Client: My target is a Thoeris protein ThsB TIR-like domain-containing protein from an unclassified Methanosphaera: MTNETKNIYISYNHTDKYFKDKLNKIIGEKYKITSSPQEYSIKNNINRYFEQLENNSEDIVIVLIGTDTYKSKNVDWEIEYGLSHDSCIIGLCLPTNDDYRKKTVNPSKLPIKLVNNLYSGYASYFDWTDNIEDLEEYIDISYNQKMNKHAIMF

My starting design is an 88-residue minibinder: MEDYKRLSQNFKDLLNFEQNKELFKLLEKEAIEIFKKKPDSKDKKEVKEIMDEFRELSKKAKDDEKSKKKALSILDKLFETLQKIAKR

Predicted complex (target, then binder):
């Protein structure tokens, strides 16, 4: 029996690096993980950053939703390129976000292309969990859900 | 655990009416950006009429559940209309 390993890109704002590293530790043996480069690296060579995004072929983009993620330009670009390549888009609400504790969502505090795709049902949205079995299930559900939908580019 | 799965699959059901008004504001901004790219689009009038209808229903929705339900239906129509325009 042969299972194809999915490629996951973790998109995150620099203030949420702790959770990017933690997610990689939780799921990195099951998936091939890449993530946003450091902010300094992007600024030093923006053309290389976009070239790498354009050449990526990730199956899944997981967007870590912290307090300031909606302000992050690299997150916006990474979502846009993921959508243009028909990647599955998953928002993962971090425990440091007020929405996590309140069990709610504030659309004005999410990246807008994520909001549009959540509203259409192409993207999926979950609260952070440390449980690898839950994370694998979220990924499977989201990937299967997007297969019947079209990415919203606006 | 199960609550988290339901939340993710039913994003629209997560939003109360005030949060749907925030979504409307986001769609207004997206409409502006779409029509900057397509300044001569014939669809501007239709989108304006849909947005005006949402605004009128939202004023009534404070004490009228029927107006609230209709406003949410108009918001869906706005989203679908913008999606079609953006695809052209």
């Amino acid at each position: 029996m042969t299972n194809e390993t999915k490629n996951i890109y973790i998109s995150y704002n620099h203030t949420d690096k702790y959770f990017k590293d933690k997610l990689n530790k939780i799921i990195g043996e099951k998936y091939k993980i890449t993530s946003s480069p450091q902010e300094y690296s992007i600024k030093n060579n923006i053309n290389r950053y976009f070239e790498q995004l354009e050449n990526n072929s990730e199956d899944i983009v997981i967007v870590l939703i912290g307090t300031d993620t909606y302000k992050s330009k690299n997150v916006d670009w990474e979502i846009e390129y993921g959508l243009s390549h028909d990647s599955c888009i998953i928002g993962l609400c971090l425990p440091t976000n007020d929405d996590y504790r309140k069990k709610t969502v504030n659309p004005s505090k999410l990246p807008i292309k994520l909001v549009n795709n959540l509203y259409s049902g192409y993207a999926s949205y979950f609260d952070w969990t440390d449980n690898i079995e839950d994370l694998e299930e979220y990924i499977d559900i989201s990937y299967n859900q997007k297969m019947n939908k079209h990415a919203i580019m606006f | 655990m199960e609550d988290y799965k339901r939340l993710s699959q039913n994003f629209k059901d997560l939003l109360n009416f005030e949060q749907n008004k925030e979504l409307f504001k986001l769609l207004e901004k997206e409409a502006i950006e779409i029509f900057k790219k397509k300044p001569d689009s014939k669809d501007k009038k239709e989108v304006k009429e849909i947005m005006d209808e949402f605004r009128e229903l939202s004023k009534k929705a404070k004490d009228d559940e029927k107006s609230k339900k209709k406003a949410l239906s108009i918001l869906d129509k706005l989203f679908e209309t913008l999606q079609k325009i953006a695809k052209r």

How does it sit?

Consultant: Every structure and binding outcome here is computed, and none is an experimental finding. The binder's opening loop lays Phe11, Leu14 and Leu15 across target Val105, Pro107 and Leu118. Helix 1 runs from target Thr104 past Ile112 to Phe154. Helix 3 also meets Phe154, and its Asp76 hydrogen-bonds to target Tyr119.

Client: In the binder, loop residue Lys12 touches target Tyr119, and helix 1's Glu30 touches target Ile112 and Phe154. True or false: p.Lys12Glu/p.Glu30Ile would cost binding.

Consultant: True, predicted binding falls sharply. No reliable pose emerges, so contacts cannot explain why.

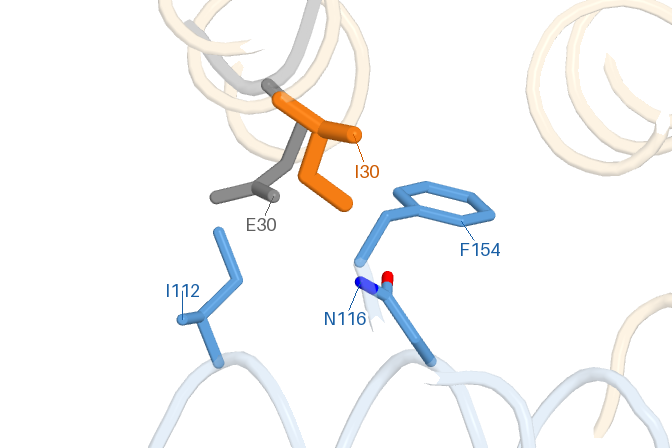
Swap p.Glu30Ile overlaid on the earlier pose, with the old side chain gray, the new orange, and target Ile112, Asn116 and Phe154 blue. In every panel, a dashed line is a polar contact in that particular model; the text counts only contacts that most of the models share.

Client: Helix 3's Gln83 rests against target Ile152 and Phe154. Changing it alongside binder Lys12, would you call p.Lys12Met/p.Gln83Trp stronger or weaker?

Consultant: Much weaker in the prediction, with no dependable pose. Both trials remove Lys12, which may matter, but neither isolates it.

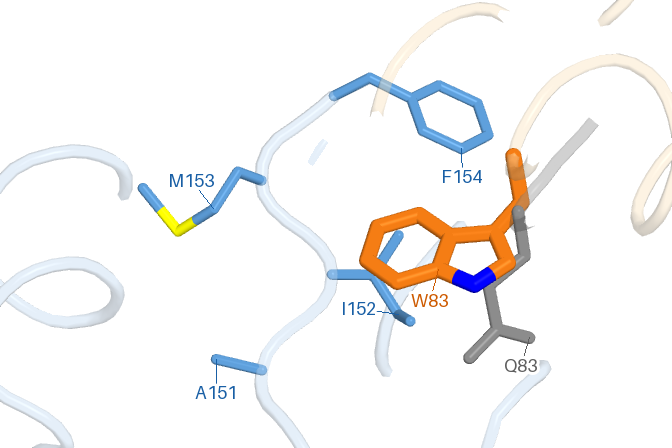
Swap p.Gln83Trp with target Ile152, Met153 and Phe154.

Client: I only have budget for improvements. Binder Leu15 touches target Pro107. Does p.Leu15His/p.Gln83Ala qualify?

Consultant: It doesn't; predicted binding goes down. Lost nonpolar packing is plausible, but the pose is too uncertain to tell.

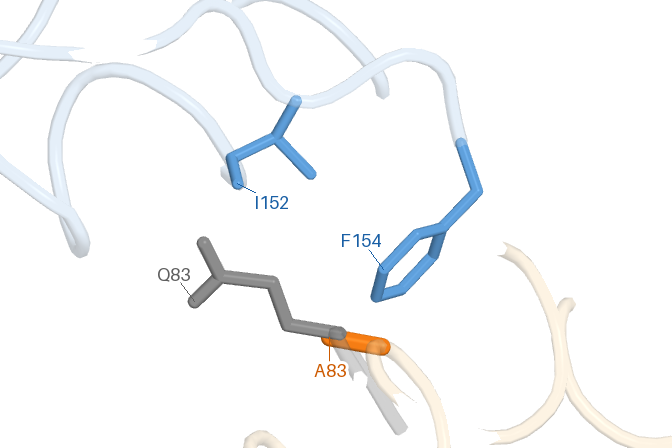
Swap p.Gln83Ala with target Ile152 and Phe154.

Client: The loop's Leu14 sits on target Val105, while helix 1's Leu27 grazes target Asn116 and Phe154. Is p.Leu14Val/p.Leu27Glu predicted to bind more strongly?

Consultant: No, it appears far weaker, without a trustworthy pose. Shortening one leucine and putting a charge at the other may spoil hydrophobic packing. The start remains the running best.

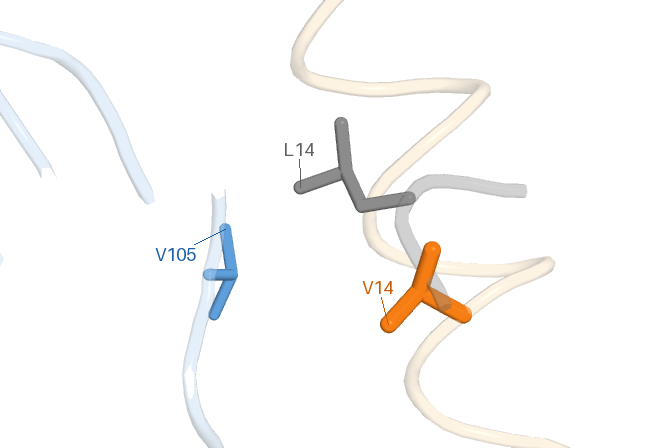
Swap p.Leu14Val with target Val105.

Client: The loop's Leu7 brushes target Tyr125, and helix 1's Phe35 has no lasting target contact. True or false: p.Leu7Lys/p.Phe35Leu would cost binding.

Consultant: False; it gains predicted binding and becomes the running best. Neither new residue steadily touches the target, and binder Ala86 leaves target Phe154, so the contacts don't explain the gain.

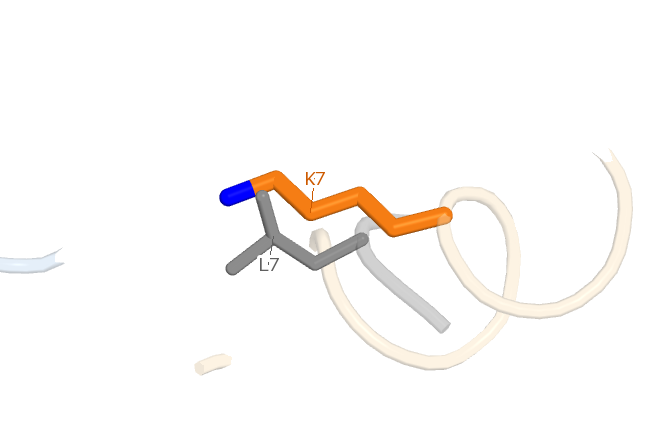
Swap p.Leu7Lys, with no target residue close enough to draw.

Client: Now the loop's Tyr4 touches target Phe126 and hydrogen-bonds to Asp127. Helix 1's Leu26 covers target Pro107, Ser108 and Ile112. Would p.Tyr4Arg/p.Leu26Glu be stronger or weaker?

Consultant: Weaker, as modelled. The pose shifts, binder Arg4 finds no steady partner, and Glu26 keeps only target Ile112. A carboxylate probably suits that largely nonpolar patch poorly.

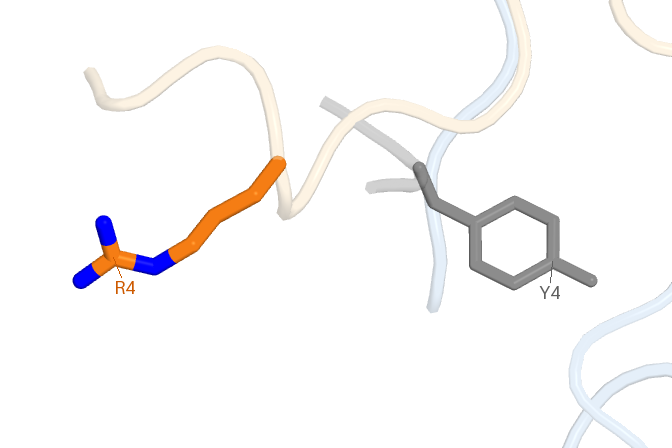
Swap p.Tyr4Arg, with the old binder overlaid on the new pose and no target residue within drawing range.

Client: Helix 3's Leu75 skims target Tyr119. Pairing it with binder Glu30, does p.Glu30Ala/p.Leu75Ile qualify for my budget?

Consultant: It doesn't; predicted binding is flat. Binder Ala30 keeps target Phe154 but loses Ile112, while binder Ile75 settles against target Tyr119. Added packing there and along helix 1 may offset the loss.

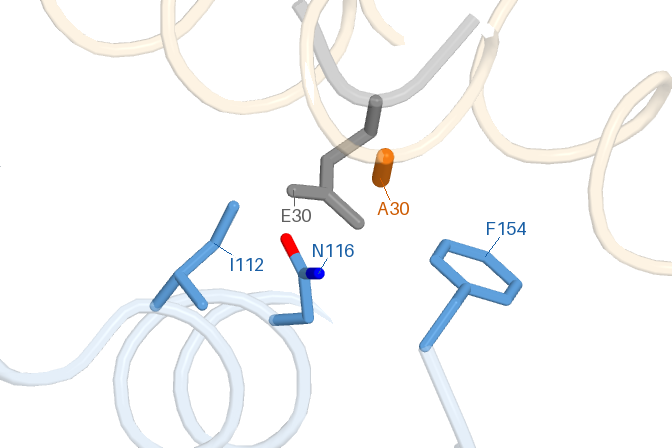
Swap p.Glu30Ala with target Ile112, Asn116 and Phe154.

Client: The loop's Lys5 forms a salt bridge with target Glu137 and touches Tyr138. Helix 1's Ile34 meets target Phe154. Is p.Lys5Glu/p.Ile34Val predicted to bind more strongly?

Consultant: No, it appears weaker. Binder Glu5 only grazes target Ile141, while binder Val34 still reaches target Phe154. The reversed charge may be unwelcome near the target's acidic residues, though the smaller valine could contribute.

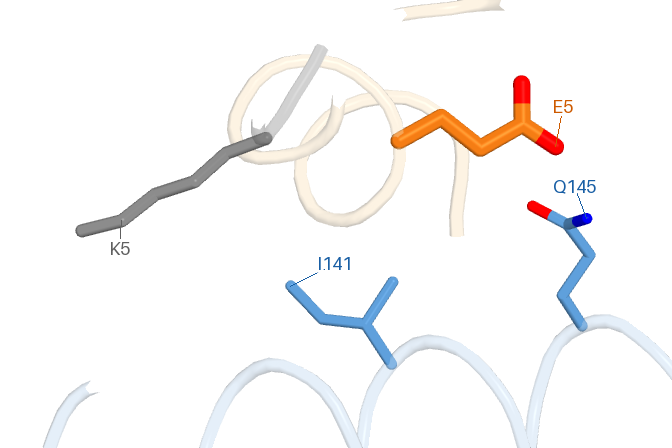
Swap p.Lys5Glu with target Ile141 and Gln145, the old binder overlaid on the new pose.

Client: Further along from Lys5, binder Gln9 brushes target Ile141 and Gln145. True or false: p.Lys5Arg/p.Gln9Gly would cost binding.

Consultant: False; predicted binding is retained, and the running best stands. Binder Arg5 only skims target Phe126 and Asp127, while Gly9's backbone hydrogen-bonds to target Gln145. The salt bridge therefore seems replaceable.

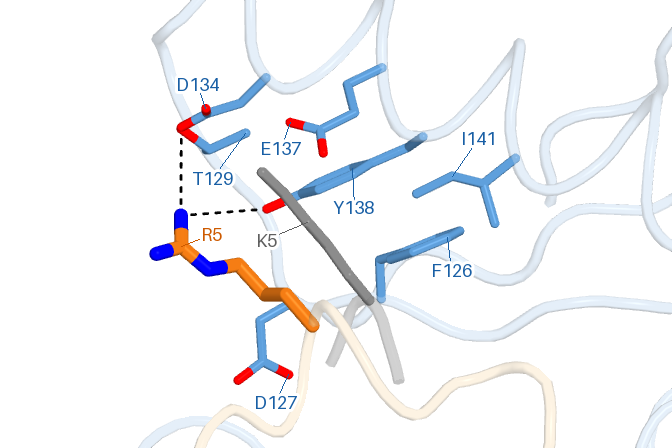
Swap p.Lys5Arg with target Phe126, Asp127, Glu137 and Tyr138.

Client: Helix 1's Gln19 hydrogen-bonds to target Thr104 and the Val105 backbone, and touches Pro107. With binder Glu30 also replaced, would p.Gln19Tyr/p.Glu30Tyr be stronger or weaker?

Consultant: Far weaker, by prediction. Binder Tyr19 lies along target Thr104 through Pro107 without those bonds, and Tyr30 keeps only target Phe154. The binder shifts, perhaps to accommodate the bulky rings.

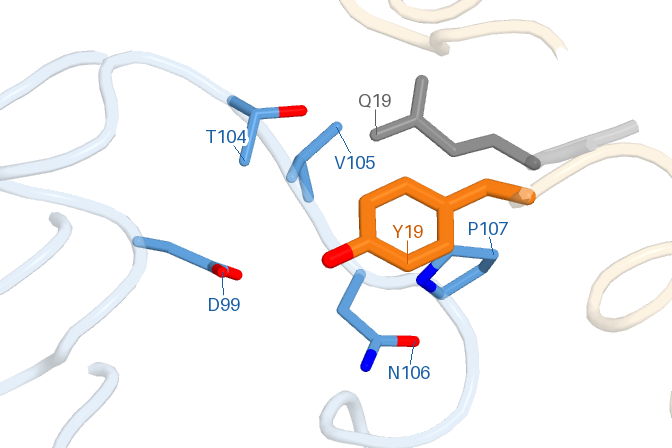
Swap p.Gln19Tyr with target Thr104, Val105, Asn106 and Pro107.

Client: Beside Gln9 in the binder's loop, Ser8 touches target Phe126. Does p.Ser8Gly/p.Gln9Gly earn a place in my budget?

Consultant: It doesn't; computed binding is level. Neither glycine holds a target contact, suggesting those side chains add little.

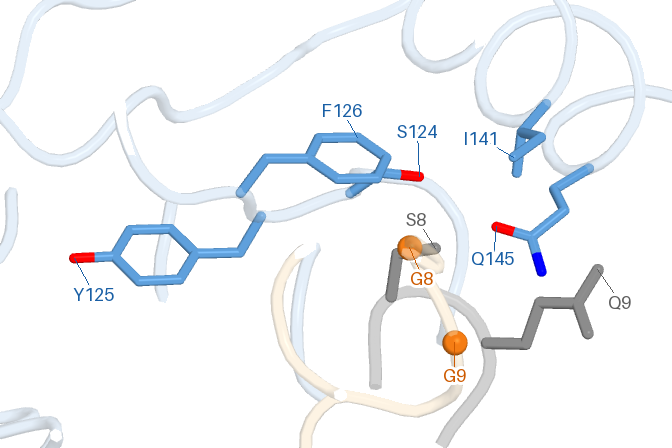
Swaps p.Ser8Gly/p.Gln9Gly with target Tyr125, Phe126, Ile141 and Gln145.

Client: Helix 1's Glu22 grazes target Ser108, and its Glu30 still meets target Ile112 and Phe154. Is p.Glu22Leu/p.Glu30Lys predicted to bind more strongly?

Consultant: No, it appears weaker. Binder Leu22 makes only glancing contacts. Lys30 keeps target Phe154 but loses Ile112 and sits near target Lys113, where the positive charges probably repel.

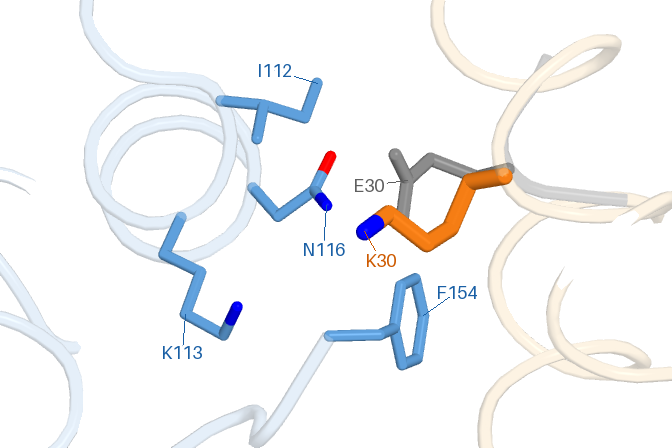
Swap p.Glu30Lys with target Ile112, Lys113 and Phe154.

Client: Take binder Ser8, against target Phe126, together with binder Glu30. True or false: p.Ser8Gly/p.Glu30Gln would cost binding.

Consultant: False; predicted binding rises greatly, making this the running best. Binder Gln30 keeps the old packing and hydrogen-bonds to target Asn116, plausibly because an amide can donate as well as accept. Binder Gly8 bonds backbone to backbone with target Tyr125, and binder Arg6 gains contacts with target Thr104, Tyr125 and Asp127. Glycine's flexibility may let the loop resettle, but neither swap is tested alone.

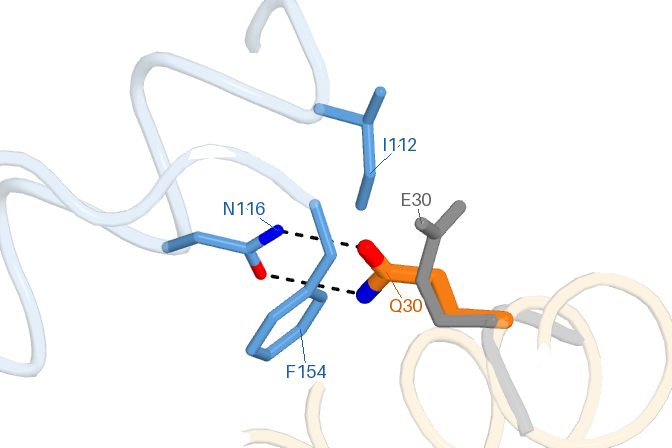
Swap p.Glu30Gln with target Ile112, Asn116 and Phe154.

Client: Binder Gln19 still bonds to target Thr104 and Val105, while binder Leu27 scarcely reaches target Asn116. Would p.Gln19Gly/p.Leu27Trp be stronger or weaker?

Consultant: Stronger in the prediction, so it becomes the running best. Binder Trp27 hydrogen-bonds to target Asn116 and rests against Tyr119, as suits a broad ring with an NH donor. That may outweigh the bonds lost with binder Gly19, which merely brushes target Val105 and Pro107.

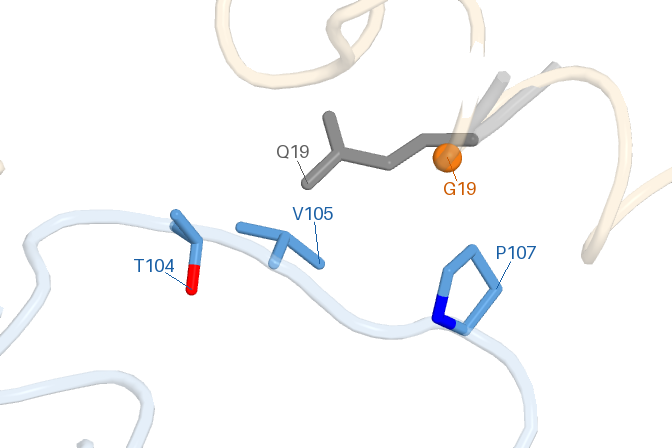
Swap p.Gln19Gly with target Thr104, Val105 and Pro107.

Client: Helix 3's Ala86 now touches target Phe154. Replacing it along with that tryptophan, does p.Trp27Ile/p.Ala86Phe qualify for my budget?

Consultant: It doesn't; predicted binding drops steeply. Binder Phe86 reaches target Met153 and Phe154, but binder Ile27 has no steady partner. Losing the tryptophan's bond and packing is a likely contributor.

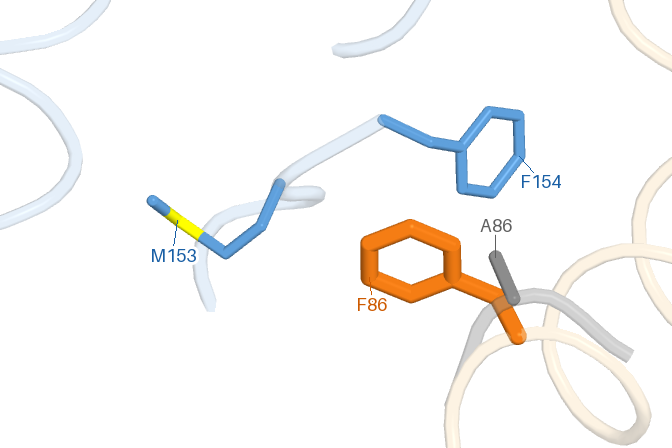
Swap p.Ala86Phe with target Met153 and Phe154.

Client: Binder Leu26 covers target Pro107, Ser108 and Ile112, and binder Ile34 meets target Phe154. Is p.Leu26Tyr/p.Ile34Thr predicted to bind more strongly?

Consultant: No, it appears much weaker. Binder Tyr26 keeps the same partners, but the smaller, polar Thr34 loses target Phe154. That lost packing may be responsible, though tyrosine's bulk could also hurt.

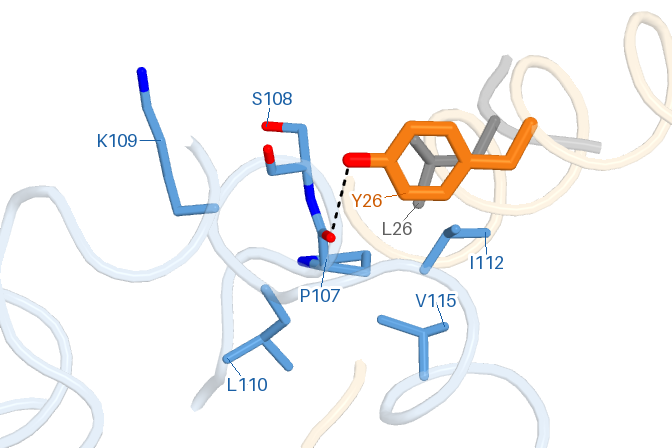
Swap p.Leu26Tyr with target Pro107, Ser108 and Ile112.

Client: Helix 1's Leu23 touches target Pro107 and Tyr119. True or false: changing it with binder Ile34, as p.Leu23Pro/p.Ile34Met, would cost binding.

Consultant: True, much predicted binding is lost. Binder Met34 retains target Phe154, but binder Pro23 loses both partners and the pose moves. Proline lacks a backbone NH and probably disturbs the helix.

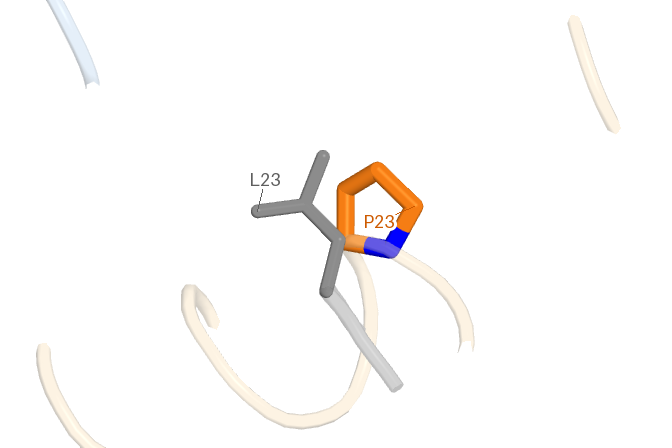
Swap p.Leu23Pro, with the old binder overlaid on the new pose and no target residue near enough to show.

Client: Which design is best overall?

Consultant: The one carrying p.Leu7Lys/p.Ser8Gly/p.Gln19Gly/p.Leu27Trp/p.Glu30Gln/p.Phe35Leu, predicted to bind far better than the start, with a confidently modelled interface: MEDYKRKGQNFKDLLNFEGNKELFKLWEKQAIEILKKKPDSKDKKEVKEIMDEFRELSKKAKDDEKSKKKALSILDKLFETLQKIAKR

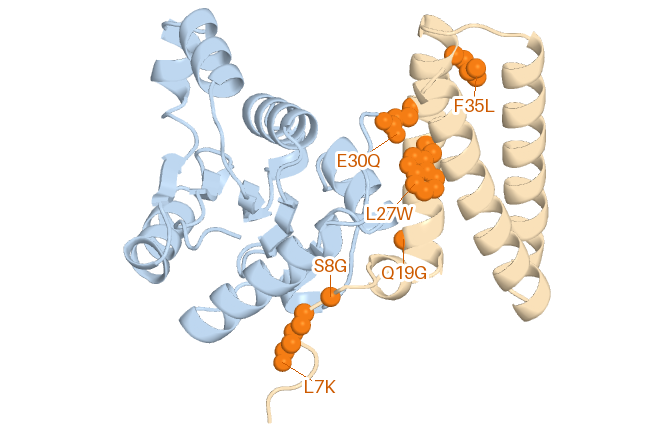
The final complex, with the target pale blue, the binder pale orange and side chains that differ from the start as orange spheres.

Client: What does this target want from a binder?

Consultant: The predictions favor broad hydrophobic coverage. Binder Phe11, Leu14 and Leu15 gather around target Val105, and binder Leu23 and Leu26 cover target Pro107. Binder Ile34, Phe79, Leu82, Gln83 and Ala86 surround target Phe154.

They also favor side chains that both pack and hydrogen-bond, notably binder Trp27 and Gln30 at target Asn116. Binder Lys12 and Asp76 meet target Tyr119. In the loop, Arg6 forms a salt bridge with target Asp127, and Gly8 pairs with the backbone of target Tyr125.

Because the swaps come in pairs, the cautions are inferences. In the binder, avoid acidic residues at 5, 26 and 27, positive charge at 30, proline at 23, tyrosines at 19 and 30, and a small polar residue at 34, and be wary of replacing Lys12 or Trp27.